Interviewer: The starting design is a nanobody against bacterial very short patch repair endonuclease. How does it sit?

Target: MTDNLTKKQRKHTMKQVRSKNTKPEWIVRRTVFRLGFRYRLHRKDLPGKPDLVFPGRKKIIFVHGCFWHQHQGCPASNRPASNTEYWNRKLDRNMERDQKNIEALENDGWRVLVIWECQIKDGEQLKTIIRDFFED

Starting nanobody: EVQLVESGGGVVQPGRSLRLSCAASGFTLRIYYMSWVRQAPGKGLEWIGDIYFNGFPNYNPSLKSLVTISRDDSTNTLYLQMNSLRAEDTAIYYCAKSYVPIILRGSLWGKGTLVTVSS

Backbone model:
């Protein structure tokens, strides 16, 4: 049995540790860990380079910023009032890319959960959706 | 028991409006993407729209002017308001729970409710 990380995976893992300062990703990782689910960090070989990957369960979690990924109905996703053509094109393209990545993953048999940064403020709600996701 | 039950379907004349309901039990619907999806006879699934957490729905652009999705958290019920119905809106209408937006592959589906638009 080989359980060694590849040189690429190890480098990626260390890079993510050093560069990550985002509260949402850490909160989700901690929650998942405390619920007893083992994960691997970012797999660049998968569509969308998912934040958490659970190969044995064929499940994926994305942690999305509400502005950059355009969380519908969230105040944090309000688009800038100036340069509207630029921002609309850029943000619409992000949304299209996100949808295509999710579709590709699900077509390959992965189950996908999107967690938005605004959701992580309620720790019990976050636990509930994660637990439900893994019990499905 | 975790389930979704659609209701409100039936035969309706062209040009009329209809409101469908989707009652959720065994879970709190507001913390998931809740979607309406329909399937016309002999056709594939067509996503109508979804609603999540903050209450602003997202719609299929081709249907946006004809439908309204809403949610009542106190009764744990999802709604689809359809206006100016046409024969082509004849379909089985499903609600679905999902972990992602724009669902064609939900984790939980209702049995569906048939809407027939016919003179």
């Amino acid at each position: 049995m080989t359980d060694n990380l590849t040189k690429k995976q190890r480098k990626h893992t260390m890079k993510q540790v050093r560069s990550k300062n985002t509260k949402p990703e850490w909160i989700v990782r901690r929650t998942v860990f405390r619920l007893g689910f083992r994960y691997r960090l970012h797999r660049k070989d998968l569509p969308g380079k998912p934040d958490l990957v659970f190969p044995g369960r064929k499940k994926i979690i994305f942690v999305h910023g509400c502005f950059w990924h355009q969380h519908q109905g969230c105040p944090a996703s309000n688009r800038p009032a100036s340069n509207t053509e630029y921002w609309n094109r850029k943000l619409d393209r992000n949304m299209e890319r996100d949808q295509k990545n999710i579709e590709a993953l699900e077509n390959d048999g992965w189950r996908v959960l999107v967690i938005w940064e605004c959701q992580i403020k309620d720790g019990e709600q976050l636990k509930t959706i994660i637990r439900d996701f893994f019990e499905d | 028991e975790v389930q979704l039950v659609e209701s409100g379907g039936g035969v309706v004349q062209p040009g009329r409006s209809l409101r469908l309901s989707c009652a959720a039990s065994g879970f709190t619907l507001r913390i998931y993407y809740m979607s309406w999806v329909r399937q016309a006879p002999g056709k594939g699934l067509e996503w109508i729209g979804d609603i999540y957490f903050n209450g602003f729905p997202n719609y299929n652009p081709s249907l946006k002017s004809l439908v309204t999705i809403s949610r009542d958290d106190s009764t744990n019920t999802l709604y689809l308001q359809m206006n100016s119905l046409r024969a082509e809106d004849t379909a089985i209408y499903y609600c679905a729970k999902s972990y992602v937006p724009i669902i064609l592959r939900g984790s939980l589906w209702g049995k569906g409710t048939l809407v027939t638009v016919s003179s």

Designer: Its CDR3 loop lies along the target strand carrying Val112, Leu113 and Val114. CDR1 meets the target helix around Ile129 and Asp132, while CDR2 faces the target loop from His71 to Gly73. Numbering is sequential along each chain, not by an antibody scheme. All structures and outcomes here are computed, not measured.

Interviewer: What does p.Tyr52Ser/p.Pro57Thr do?

Designer: In CDR2, Tyr52 rests against the target's His71 and Trp116 and hydrogen-bonds to its Gln119, while Pro57 grazes its Gln72. The pair is predicted to be beneficial and becomes the working design. The new residues make little contact, but binder Phe53 now reaches target His71 and Cys118. Removing the bulky ring may let the loop settle, though neither edit is tested alone.

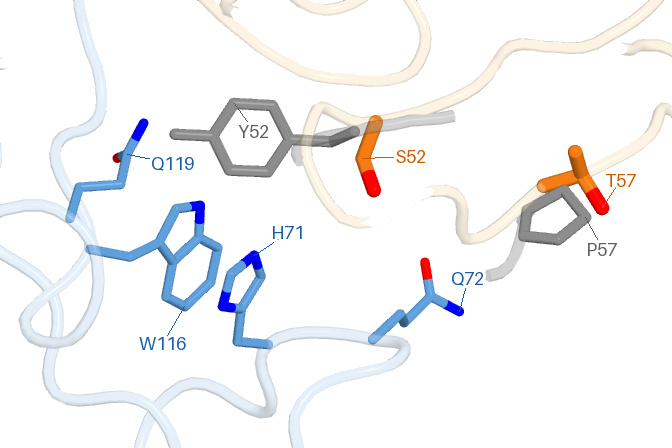
The p.Tyr52Ser/p.Pro57Thr edits, with old side chains gray, new ones orange, and target His71, Gln72, Trp116 and Gln119 blue. Only one of the repeated predictions is pictured each time, with dashes for its possible hydrogen bonds; the text counts only contacts that most of the models share.

Interviewer: How about p.Asn54Asp/p.Gly106Ala?

Designer: Asn54 in CDR2 hydrogen-bonds to the target's Gln72 backbone and touches its Gly73; Gly106 in CDR3 brushes target Arg111. This variant is predicted to be strongly deleterious, with no reliable placement on the target. Aspartate cannot donate a hydrogen bond to a backbone carbonyl as asparagine can, which may matter, but alanine could also strain CDR3.

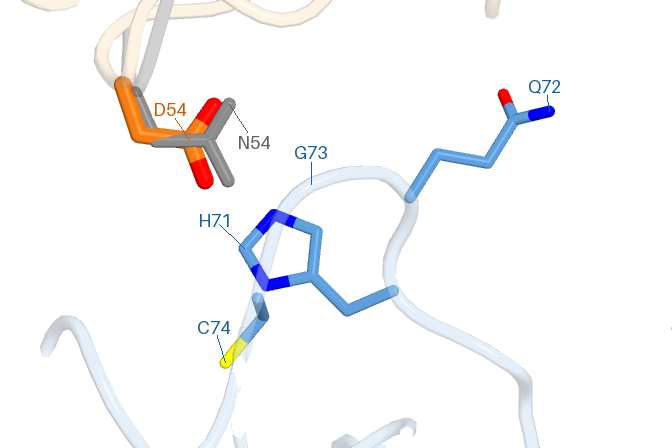
The p.Asn54Asp edit beside target His71, Gln72, Gly73 and Cys74.

Interviewer: And p.Tyr99Ile/p.Val100Lys, in CDR3?

Designer: Tyr99 lies against the target's Leu113 and Phe133, hydrogen-bonds to its Asp132 and Asp136, and pairs backbones with its Val114. Val100 nestles among target Ile102, Val112 and Val114. Replacing both is predicted to be strongly deleterious, and no convincing complex emerges. Losing the ring and pushing a charge into a hydrophobic patch are both plausible causes.

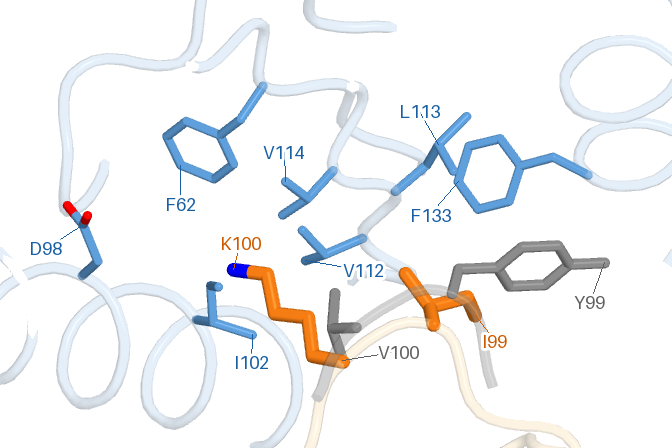
The p.Tyr99Ile/p.Val100Lys edits with target Ile102, Val112, Leu113, Val114 and Phe133.

Interviewer: What happens with p.Asn54Tyr/p.Tyr99Leu?

Designer: Binder Asn54 holds the backbone of target Gln72, and binder Tyr99 spans the target's strand and helix. The combination is predicted to be strongly deleterious, leaving the binding geometry uncertain. Tyrosine may crowd CDR2, while leucine cannot make side-chain hydrogen bonds.

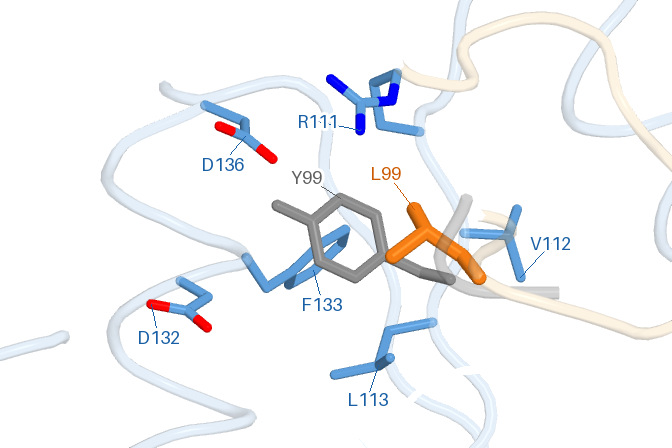
The p.Tyr99Leu edit near target Leu113, Asp132, Phe133 and Asp136.

Interviewer: What about p.Tyr33Phe?

Designer: Tyr33 in CDR1 hydrogen-bonds to target Trp116. Removing just its hydroxyl is predicted to be strongly deleterious, and the nanobody finds no dependable position. That suggests a ring here needs its polar tip to suit the site.

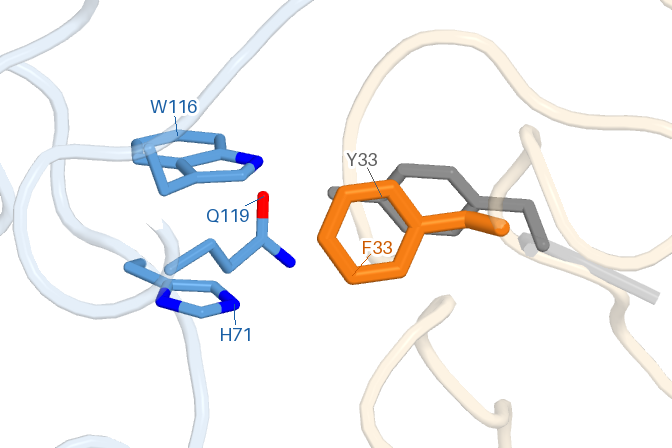
The p.Tyr33Phe edit with target His71, Trp116 and Gln119.

Interviewer: And p.Tyr99Leu by itself?

Designer: The binder's tyrosine offers its ring to target Leu113 and Phe133, and hydrogen bonds to the nearby aspartates. Leucine alone is predicted to be strongly deleterious, with no trustworthy interface. It needs no help from the edit at 54 to do harm, and hydrophobicity alone seems insufficient here.

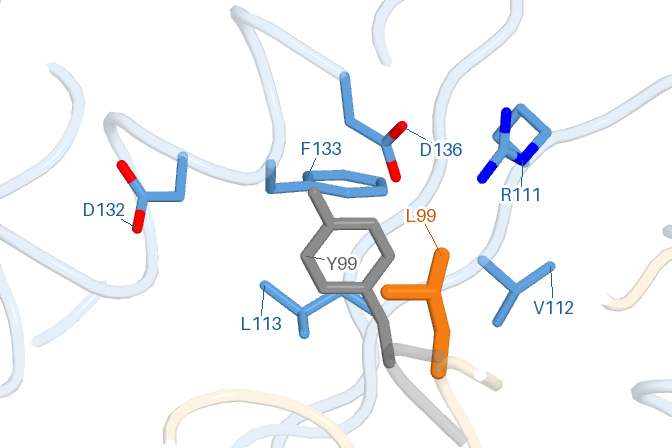
The p.Tyr99Leu edit among target Val112, Leu113, Phe133 and Asp136.

Interviewer: How does p.Tyr33Phe/p.Tyr99Arg fare?

Designer: These binder tyrosines engage target Trp116 and the patch around target Phe133, respectively. The variant is predicted to be strongly deleterious and has no clear docking arrangement. Since p.Tyr33Phe does that alone, this says little about arginine.

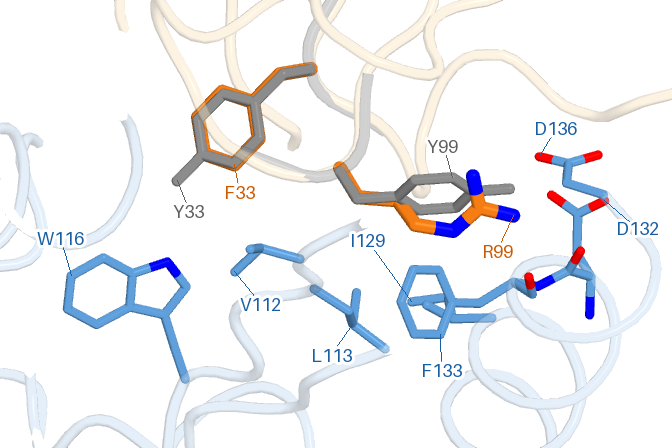
The p.Tyr33Phe/p.Tyr99Arg edits with target Trp116, Asp132, Phe133 and Asp136.

Interviewer: What of p.Tyr99Phe/p.Val100Thr?

Designer: Both binder residues lie along the target strand, Tyr99 pairing with its Val114 and Val100 also reaching the target's Ile102. The change is predicted to be deleterious. Phe99 keeps the packing but loses the hydrogen bonds, including the backbone pairing, and Thr100 retains only target Val112. An aromatic ring probably preserves part of the fit, although the cost cannot be divided between the edits.

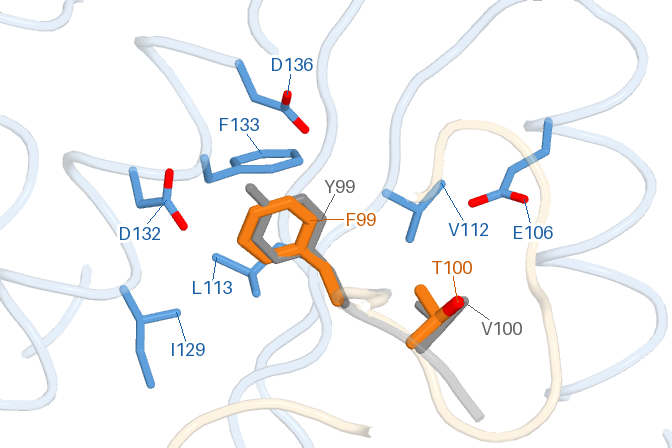
The p.Tyr99Phe/p.Val100Thr edits with target Val112, Leu113, Asp132, Phe133 and Asp136.

Interviewer: What does p.Phe56Gly do?

Designer: Phe56 in CDR2 leans on target Gln72 and Gly73. Glycine is predicted to be strongly beneficial and joins the working design. It hardly contacts them, but binder Ser52 gains a hydrogen bond to target His71. In CDR3, Pro101 now meets target Val114, and Ile103 meets target Glu103. The side chain may have been propping the surfaces apart, or glycine may permit a more suitable turn.

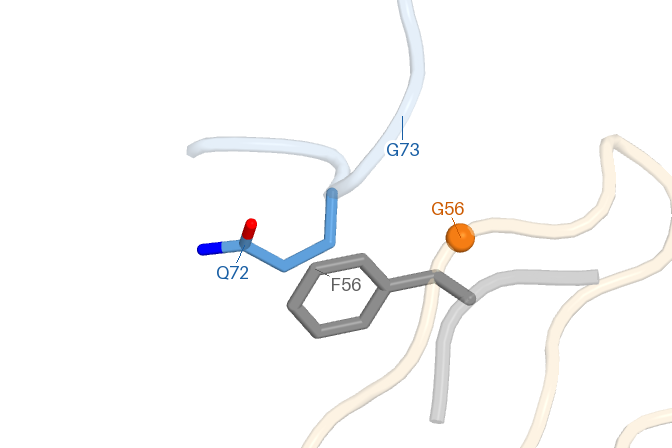
The p.Phe56Gly edit beside target Gln72 and Gly73.

Interviewer: And p.Ile102Arg/p.Ser107Tyr?

Designer: In CDR3, Ile102 only skims target Gln99, as Ser107 does target Arg111 and Asp136. Together the edits are predicted to be beneficial, and both are carried forward. Arg102 lies against target Met95 and hydrogen-bonds to its backbone and to target Gln99, while Tyr107 rests on target Arg111. Nearby, binder Lys97 switches its salt bridge from target Asp132 to Asp136. Longer side chains seem to fill gaps at the rim, though either could supply the gain.

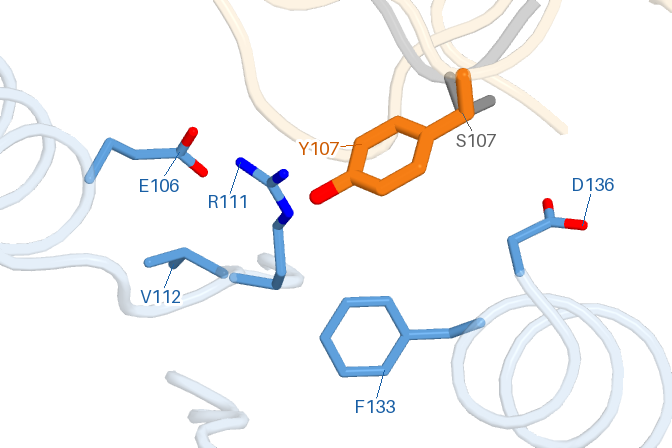
The p.Ser107Tyr edit with target Arg111, Phe133 and Asp136.

Interviewer: How about p.Arg30Leu/p.Arg102Lys?

Designer: Arg30 in CDR1 grazes target Gln125, and binder Arg102 holds target Met95 and Gln99. This pair is predicted to be deleterious. Leu30 makes no lasting contact, and Lys102 keeps Gln99 but loses Met95. Arginine's reach and branched hydrogen-bonding tip may matter beyond its charge, though the edit at 30 could contribute.

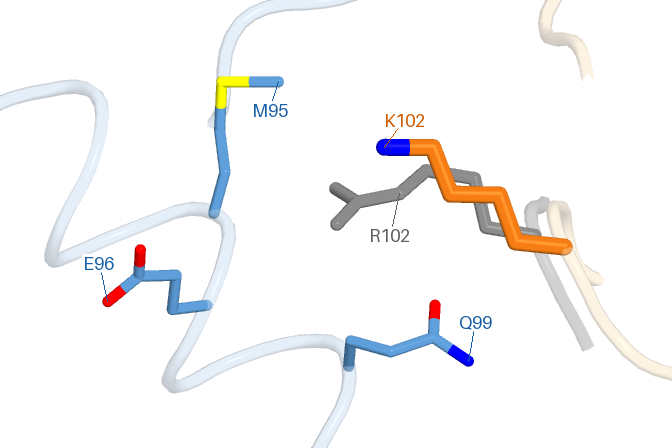
The p.Arg102Lys edit near target Met95, Glu96 and Gln99.

Interviewer: What happens with p.Gly56Asn?

Designer: Binder Gly56 sits lightly beside target Gln72 and Gly73. Asparagine is predicted to be strongly deleterious. It gains a hydrogen bond to Gln72, but binder Ser52 and Asn54 lose target His71, and binder Pro101 loses target Val114. As with phenylalanine, a local contact appears to come at the expense of the wider fit.

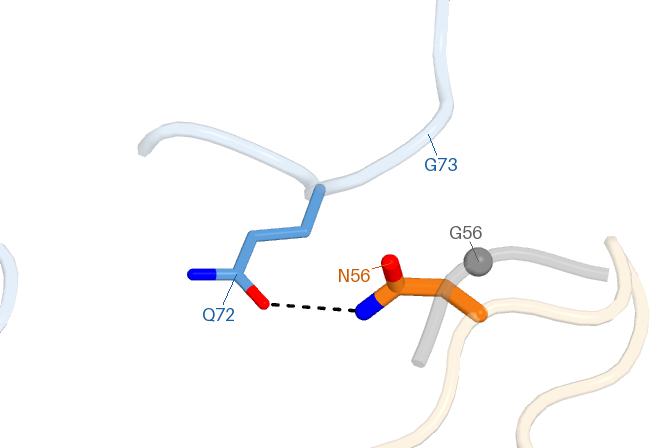
The p.Gly56Asn edit beside target Gln72 and Gly73.

Interviewer: And p.Gly56Asn/p.Arg105His?

Designer: Binder Gly56 borders the same target loop, while Arg105 in CDR3 forms a salt bridge with target Glu106, close to the like-charged target Arg111. The variant is predicted to be strongly deleterious. His105 merely brushes Arg111, Asn56 presses on the loop, and binder Ser52 and Asn54 again lose target His71. Losing the bridge may hurt, but Asn56 could explain the result alone.

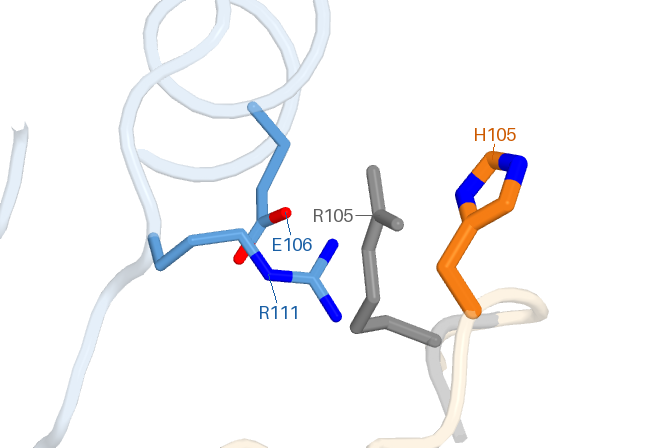
The p.Arg105His edit with target Glu106 and Arg111.

Interviewer: What about p.Tyr32Leu/p.Ser52Arg?

Designer: Tyr32 in CDR1 covers target Ile129 and hydrogen-bonds to target Asp132; binder Ser52 bonds to target His71. Changing both is predicted to be strongly deleterious, and no credible complex forms. Leucine gives up a hydrogen bond, and arginine may be too large for its site.

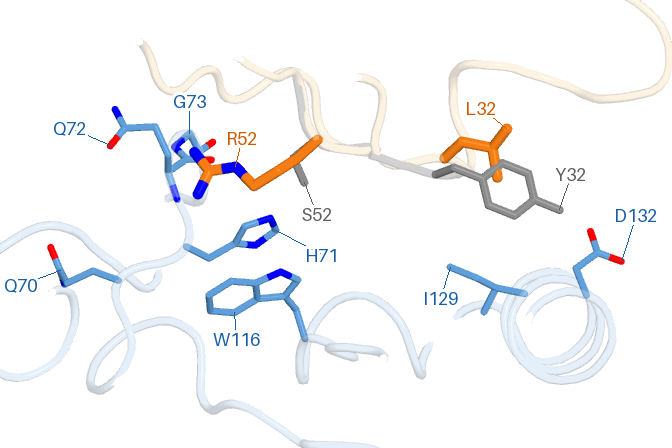
The p.Tyr32Leu/p.Ser52Arg edits with target His71, Trp116, Ile129 and Asp132.

Interviewer: How does p.Ile31Ser/p.Arg105Tyr fare?

Designer: Ile31 in CDR1 touches target Gln125, and binder Arg105 pairs with target Glu106. These edits are predicted to be strongly deleterious. The placement is too uncertain to read contacts from, but lost packing, lost charge pairing or both could be responsible.

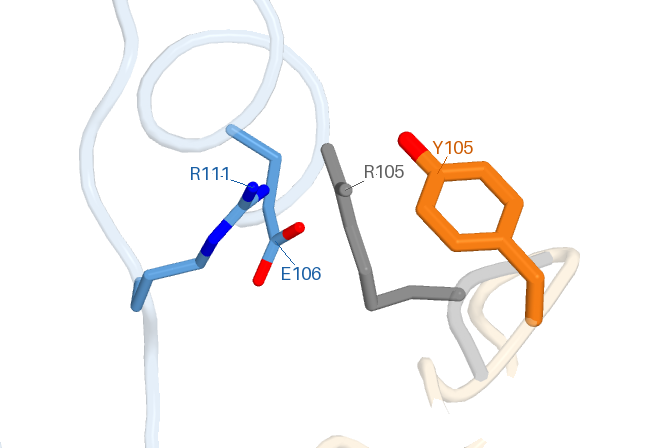
The p.Arg105Tyr edit near target Glu106 and Arg111.

Interviewer: What does p.Lys97Arg do?

Designer: Lys97, at the base of CDR3, forms a salt bridge with target Asp136. Arginine is predicted to be deleterious, even though it bridges to both target Asp132 and Asp136. Binder Asn54 loses target His71, so the larger group may shift the nanobody, but the contacts don't fully explain the result.

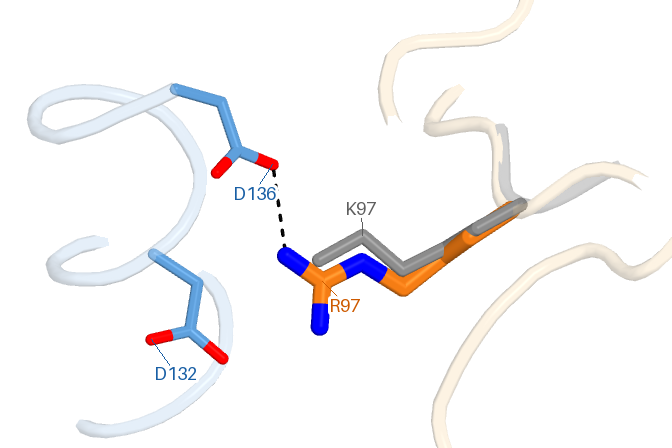
The p.Lys97Arg edit with target Asp132 and Asp136.

Interviewer: And p.Tyr33Met/p.Ser52Tyr?

Designer: Binder Tyr33 and Ser52 hydrogen-bond to target Trp116 and His71, respectively. The pair is predicted to be deleterious. Both bonds disappear, and Met33 has no stable contact, while Tyr52 lies against target His71, Gln72 and Trp116. That packing might partly compensate, which would fit a milder loss than with p.Tyr33Phe, although the working design also differs.

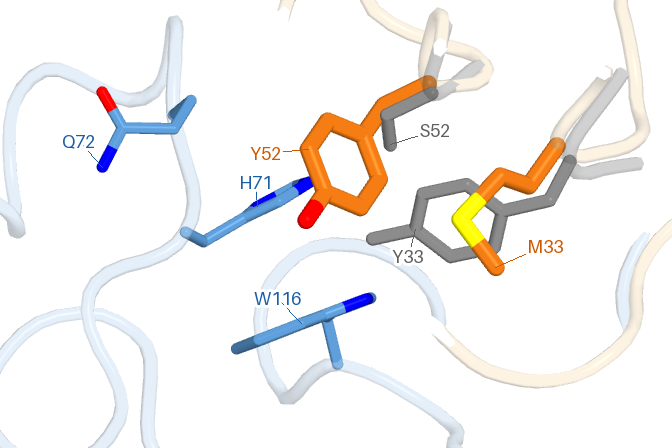
The p.Tyr33Met/p.Ser52Tyr edits with target His71, Gln72 and Trp116.

Interviewer: What about p.Tyr32Glu/p.Tyr107Arg?

Designer: Binder Tyr32 sits on target Ile129 and Asp132, and binder Tyr107 on target Arg111. This variant is predicted to be strongly deleterious, without a well-defined interface. Each edit would put a charge beside a like charge, so repulsion is a reasonable guess, alongside lost aromatic packing.

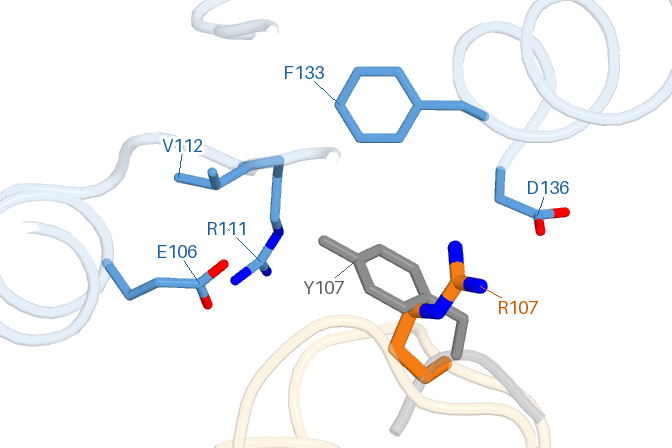
The p.Tyr107Arg edit with target Glu106, Arg111 and Asp136.

Interviewer: Which design comes out best overall?

Designer: The one carrying p.Tyr52Ser/p.Phe56Gly/p.Pro57Thr/p.Ile102Arg/p.Ser107Tyr. Against the start, that set is predicted to be strongly beneficial, and its interface is modelled with confidence.

Its sequence: EVQLVESGGGVVQPGRSLRLSCAASGFTLRIYYMSWVRQAPGKGLEWIGDISFNGGTNYNPSLKSLVTISRDDSTNTLYLQMNSLRAEDTAIYYCAKSYVPRILRGYLWGKGTLVTVSS

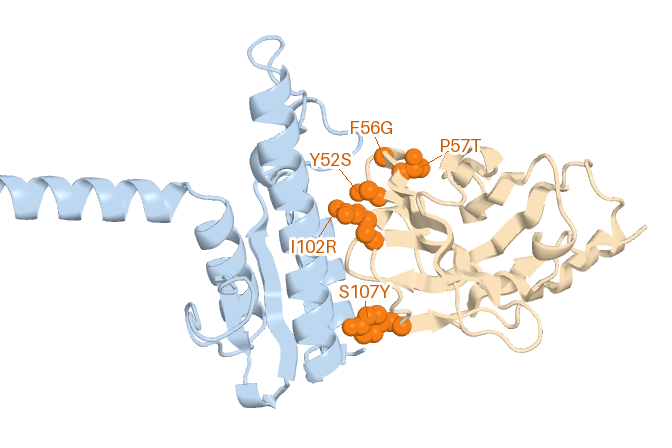
The whole complex, with the target pale blue, the binder pale orange, and side chains that differ from the start as orange spheres.

Interviewer: So what does this target want from a binder?

Designer: The predictions favor a CDR3 laid along the target's Val112 to Val114 strand, with binder Tyr99 supplying both a ring and hydrogen bonds, and hydrophobic Val100 beside it. In CDR1, they favor Tyr33 bonding to target Trp116. In CDR2, they favor glycine at 56, apparently letting the small, polar Ser52 and Asn54 approach target His71.

On the less certain evidence of paired edits, they also favor binder Ile31 and Tyr32 against the helix, arginines at 102 and 105 reaching target Met95 and Glu106, and binder Tyr107 against target Arg111.

They argue against aliphatic replacements at binder position 99, phenylalanine at 33, bulk at 52 or 56, and arginine in place of Lys97. An added contact is not enough to improve predicted binding when it disturbs the fit elsewhere.